Q: The target is an OmpR/PhoB-type domain-containing protein from Hyphomicrobiales: MHTLEERVRQLEEILAPSSVDIPVEWGLTITEKRVYACLASRAMASKAMIFQSLYSDQLEEPDPRIIDVFVCKLRKKLKPFGIAIATVRGEGYAL

The starting antibody Fv, numbered sequentially along each chain, is: VH: QVQLVQSGAEVKKPGASVKVSCKAFGVIPTRSAVHWVRQAPGQGLEWVGWISTSNGSTNYAQKFQGRVTMTRDTSISTAYMELSRLRSDDTAVYYCARRRGYLSGLAIWGQGTMVTVSS VL: DIQMTQSPSSVSASVGDRVTIACRASESIGSSLNWYQQRPGKAPQLLIYAADILQSGVPSRFSGSGSGTDFTLTINSLQPEDFATYYCQQDYELPYTFGGGTKLEIK

A: All structures and changes in binding described here are predictions, not measurements.

Q: What does VH S104N do?

A: VH S104, in CDR-H3, shares a backbone-to-backbone hydrogen bond with target G82. Predicted binding is greatly reduced by the swap, and no reliable pose emerges. With the backbones so close, there may be too little room for asparagine.

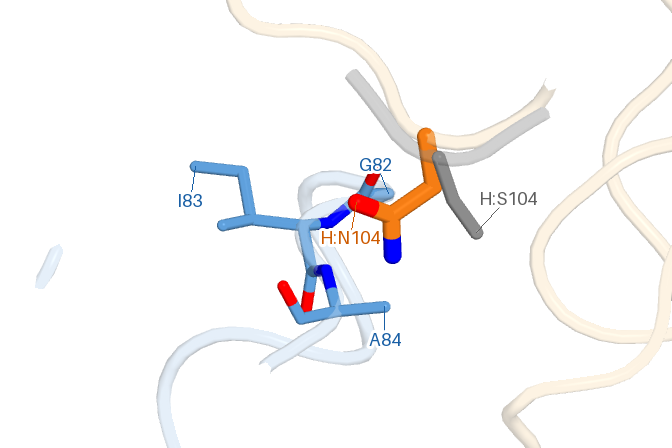
VH S104N overlaid on the baseline pose, with the old side chain gray, the new one orange, and target G82, I83 and A84 blue. Each close-up shows one of several predicted models, with close polar atoms joined by dashes; the description keeps to bonds found in a majority of the models.

Q: And VL S32R?

A: This CDR-L1 serine has no consistent contact with the target. Predicted affinity falls sharply with arginine. The complex cannot be modelled confidently, so a poor fit for the long, charged side chain is only a guess.

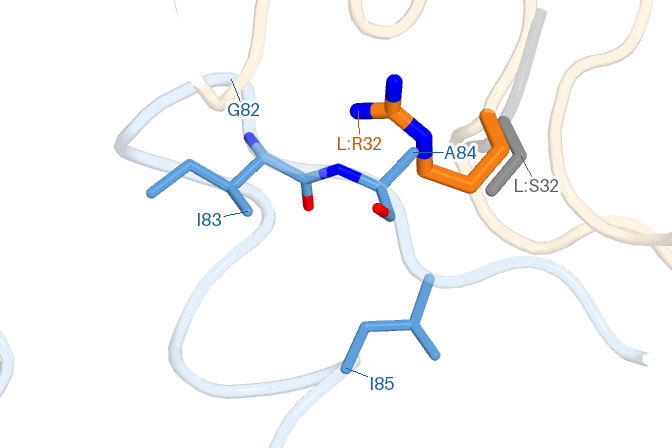
VL S32R overlaid on the baseline pose, beside target G82, I83, A84 and I85.

Q: What about VL Y92R?

A: VL Y92, in CDR-L3, rests against target R75 and makes backbone hydrogen bonds to R75 and T87. Predicted binding is essentially unchanged. Arginine keeps the packing and the T87 bond, despite bringing a like charge near R75, while several VH contacts shift. The aromatic ring seems dispensable.

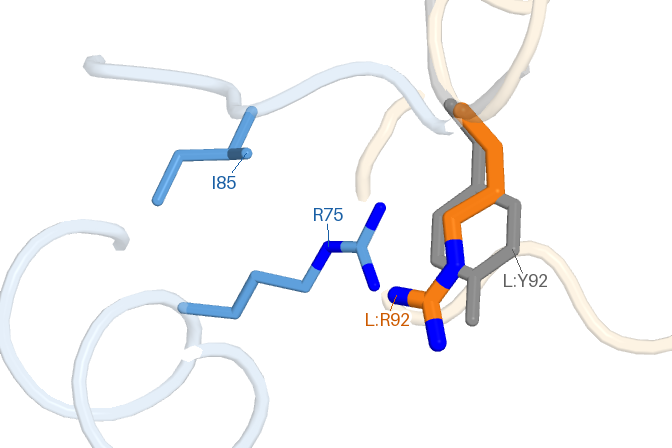
VL Y92R with target R75 and I85.

Q: How does VH S104I + VL A50W fare?

A: The serine bonds to target G82, while VL A50, in CDR-L2, grazes target K79 and G82. This variant ranks far worse and has no dependable pose. Both swaps add bulk near the same target residue, which suggests crowding, but their effects cannot be separated.

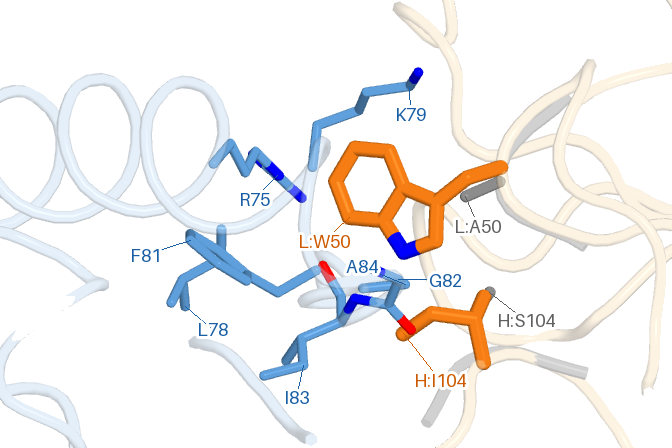
VH S104I + VL A50W overlaid on the baseline pose, near target residues including K79, G82 and A84.

Q: And VL Y49L + VL Y92N?

A: VL Y49, in the framework, lies against target G82, and VL Y92 contacts target R75 and T87. Predicted affinity stays about level, so the starting design remains the baseline. Leucine still meets G82, and asparagine loses the R75 packing but keeps both backbone bonds. VL position 92 probably works mainly through its backbone.

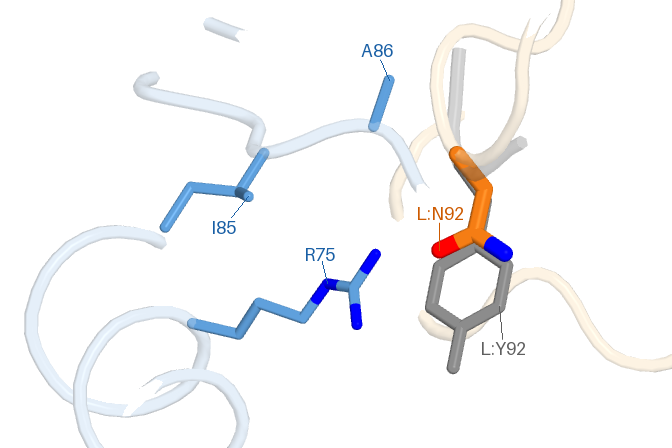
VL Y92N with target R75, I85 and A86.

Q: What happens with VL D52G?

A: VL D52, in CDR-L2, forms a salt bridge with target K79. The swap is predicted to diminish binding severely, and the new pose is uncertain. Removing the lysine's charge partner is a plausible cause, though glycine may also loosen the loop.

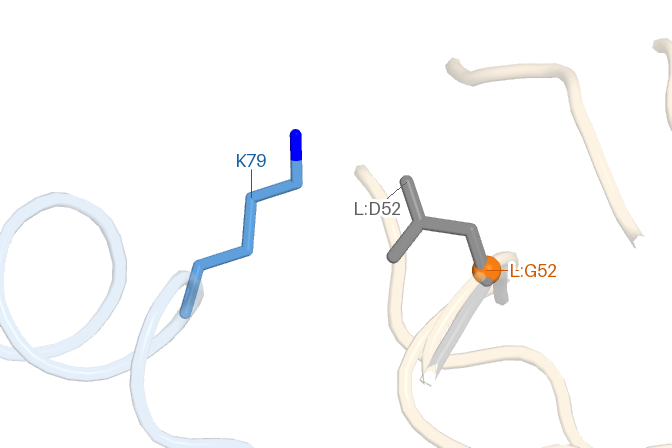
VL D52G with target K79.

Q: How about VL E93I?

A: This CDR-L3 glutamate lies against target T87 and R89, forming a salt bridge with the latter. Predicted affinity is much lower, with no trustworthy pose to explain why. The lost charge need not be the cause: isoleucine branches close to the backbone and may fit this loop poorly.

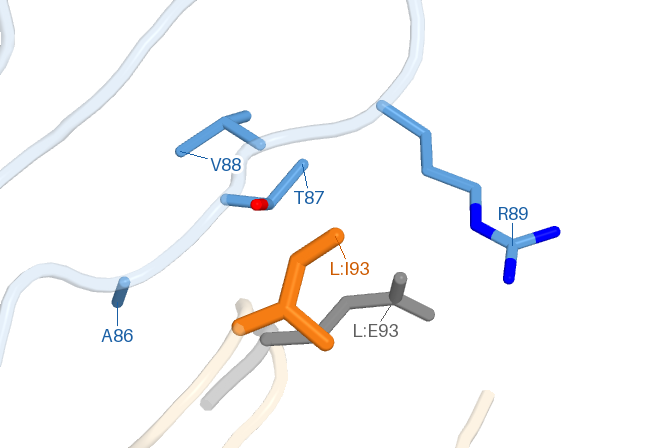
VL E93I overlaid on the baseline pose, beside target A86, T87, V88 and R89.

Q: What comes of VH S52N + VL I53Y?

A: VH S52, in CDR-H2, sits against target A43, and VL I53, in CDR-L2, skims target K79 through G82. Together the swaps rank far worse, leaving the binding geometry unresolved. The larger tyrosine might crowd that stretch, but neither swap is tested alone.

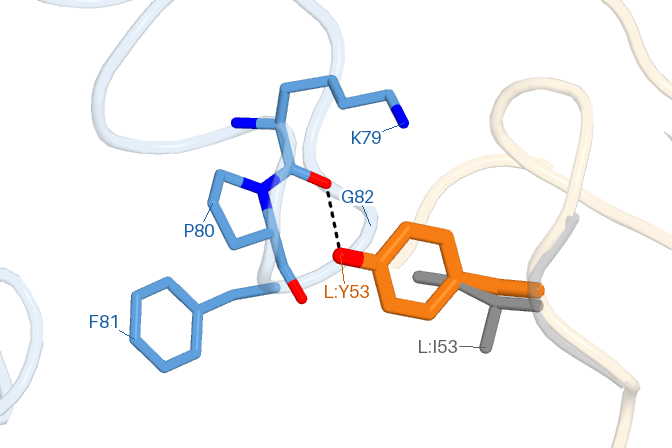
VL I53Y with target K79, P80, F81 and G82.

Q: And VH N55E?

A: VH N55, in CDR-H2, only brushes target R42. Predicted binding is greatly improved, and this variant becomes the baseline. Glutamate packs against target R42 and A43 and hydrogen-bonds to the A43 backbone, while VH R31 gains contacts with target S41. The added bond, with a negative charge near R42, probably explains the gain.

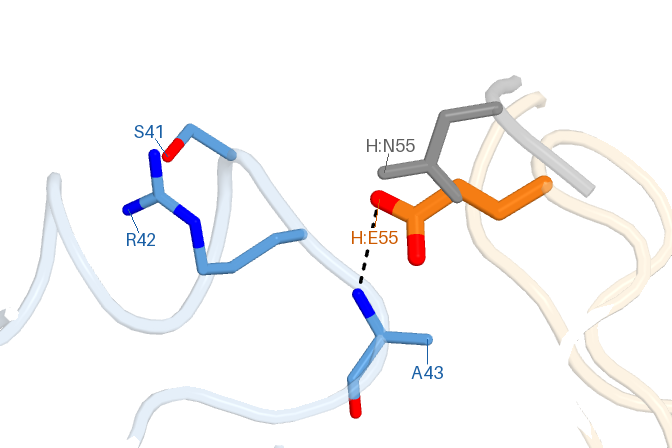
VH N55E with target S41, R42 and A43.

Q: What does VH S57W + VL Y49S do?

A: VH S57, in CDR-H2, has just a glancing contact with target A43, and VL Y49 rests on target G82. Predicted affinity rises, so both swaps join the baseline. Tryptophan spreads over target A43, M44 and V88, VL L94 picks up packing against target A86, and the new serine makes no lasting contact. Covering that nonpolar patch is a likely benefit, although neither swap can be credited alone.

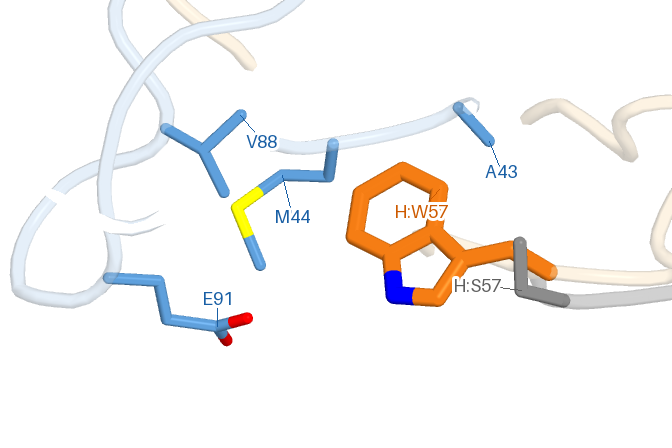
VH S57W with target A43, M44, V88 and E91.

Q: How does VH S52D compare?

A: In the current baseline, VH S52 scarcely reaches target A43. The variant ranks about the same and is not kept. Aspartate settles against A43, but this small contact apparently adds little.

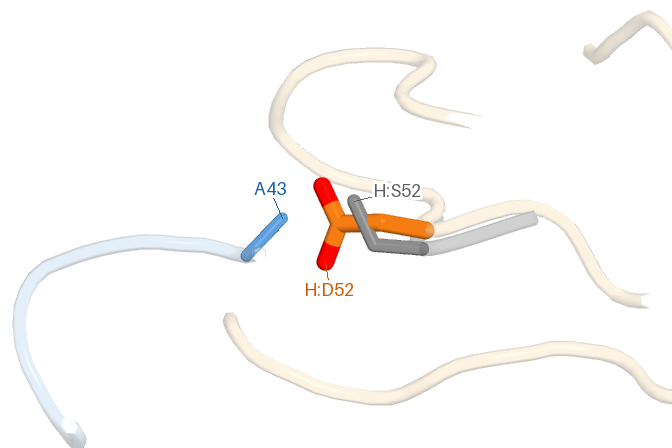
VH S52D with target A43.

Q: What about VH S104A?

A: The serine still makes its backbone bond with target G82. Alanine is predicted to boost binding and enters the baseline. That bond persists, and VH R99 and VH Y102 both gain hydrogen bonds to the backbone of target A84. A very small side chain may let CDR-H3 settle closer, which would also fit the poor rankings of the asparagine and isoleucine variants.

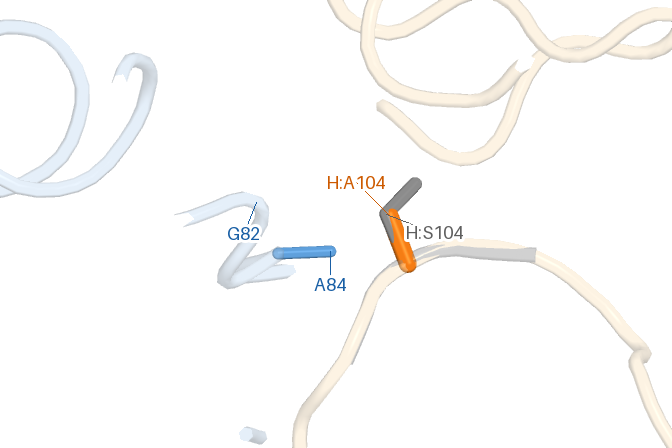
VH S104A with target G82 and A84.

Q: And VL E93W?

A: The glutamate still contacts target T87 and pairs with the charge of R89. Predicted binding is about unchanged, so the baseline stands. Tryptophan packs against both residues without the salt bridge. Elsewhere, VL Y92 gains a hydrogen bond to target R75, and VH W57 loses touch with target V88. The charge therefore looks replaceable, perhaps because a flat ring packs here in a way isoleucine cannot.

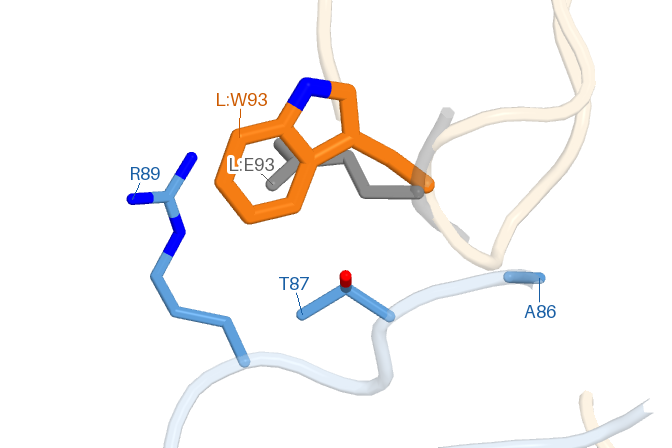
VL E93W with target A86, T87 and R89.

Q: What happens with VH E55D?

A: VH E55 leans on target R42 and A43 and bonds to the A43 backbone. Predicted affinity hardly moves, and glutamate stays. The shorter aspartate loses the packing but keeps the hydrogen bond, suggesting that the carboxylate matters more than side-chain length.

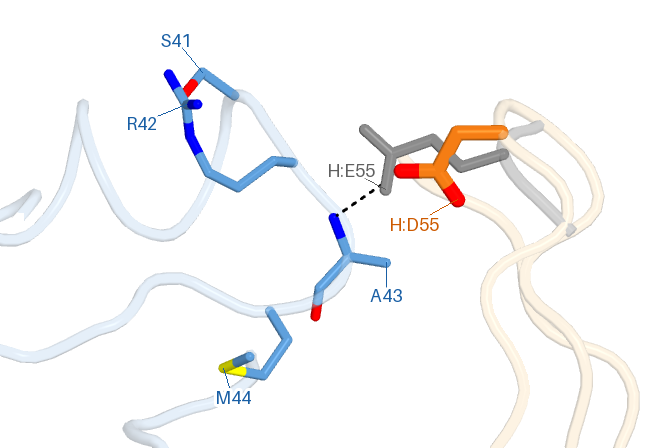
VH E55D with target S41, R42, A43 and M44.

Q: How about VH R100Q?

A: This CDR-H3 arginine has no stable contact with the target. The variant ranks roughly level with the baseline and is not carried forward. Glutamine finds no steady partner either, so the position seems to contribute little directly.

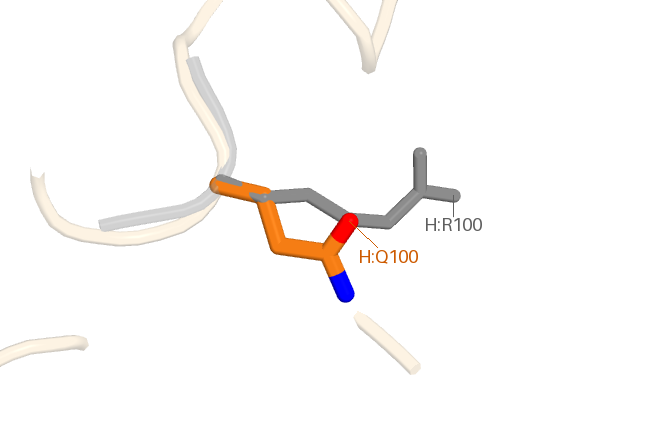
VH R100Q, with no target residue near enough to be drawn.

Q: Which design ranks best overall?

A: The one carrying VH N55E + VH S57W + VH S104A + VL Y49S, which has a confidently modelled interface and much higher predicted affinity than the start. Its sequence is: VH: QVQLVQSGAEVKKPGASVKVSCKAFGVIPTRSAVHWVRQAPGQGLEWVGWISTSEGWTNYAQKFQGRVTMTRDTSISTAYMELSRLRSDDTAVYYCARRRGYLAGLAIWGQGTMVTVSS VL: DIQMTQSPSSVSASVGDRVTIACRASESIGSSLNWYQQRPGKAPQLLISAADILQSGVPSRFSGSGSGTDFTLTINSLQPEDFATYYCQQDYELPYTFGGGTKLEIK

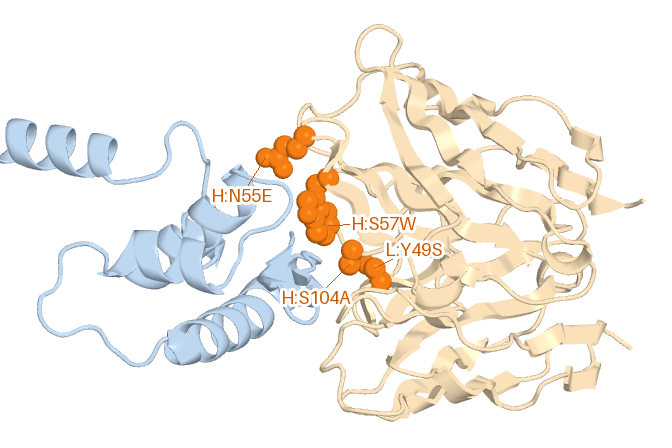
The whole final complex, with the target pale blue, the binder pale orange, and side chains that differ from the start as orange spheres.

Q: What does this target want from a binder?

A: The predictions favor acidic side chains at two places: glutamate or aspartate at VH 55, beside target R42 and A43, and aspartate at VL 52, opposite target K79. They also favor tryptophan at VH 57 over target A43, M44 and V88, though it is assessed only alongside VL Y49S. At VH 104, alanine ranks best of the residues tried, with CDR-H3 hydrogen-bonding to the target backbone at A40, G82, A84 and L95.

CDR-L3 holds target T87 through the backbones of VL 92 and VL 94, and the side chain at VL 92 can vary. VL 93 accepts glutamate or tryptophan against target T87 and R89.

The predictions argue against larger side chains at VH 104, arginine at VL 32, glycine at VL 52 and isoleucine at VL 93. Bulky aromatics at VL 50 and VL 53 also look risky, although that evidence comes only from paired swaps.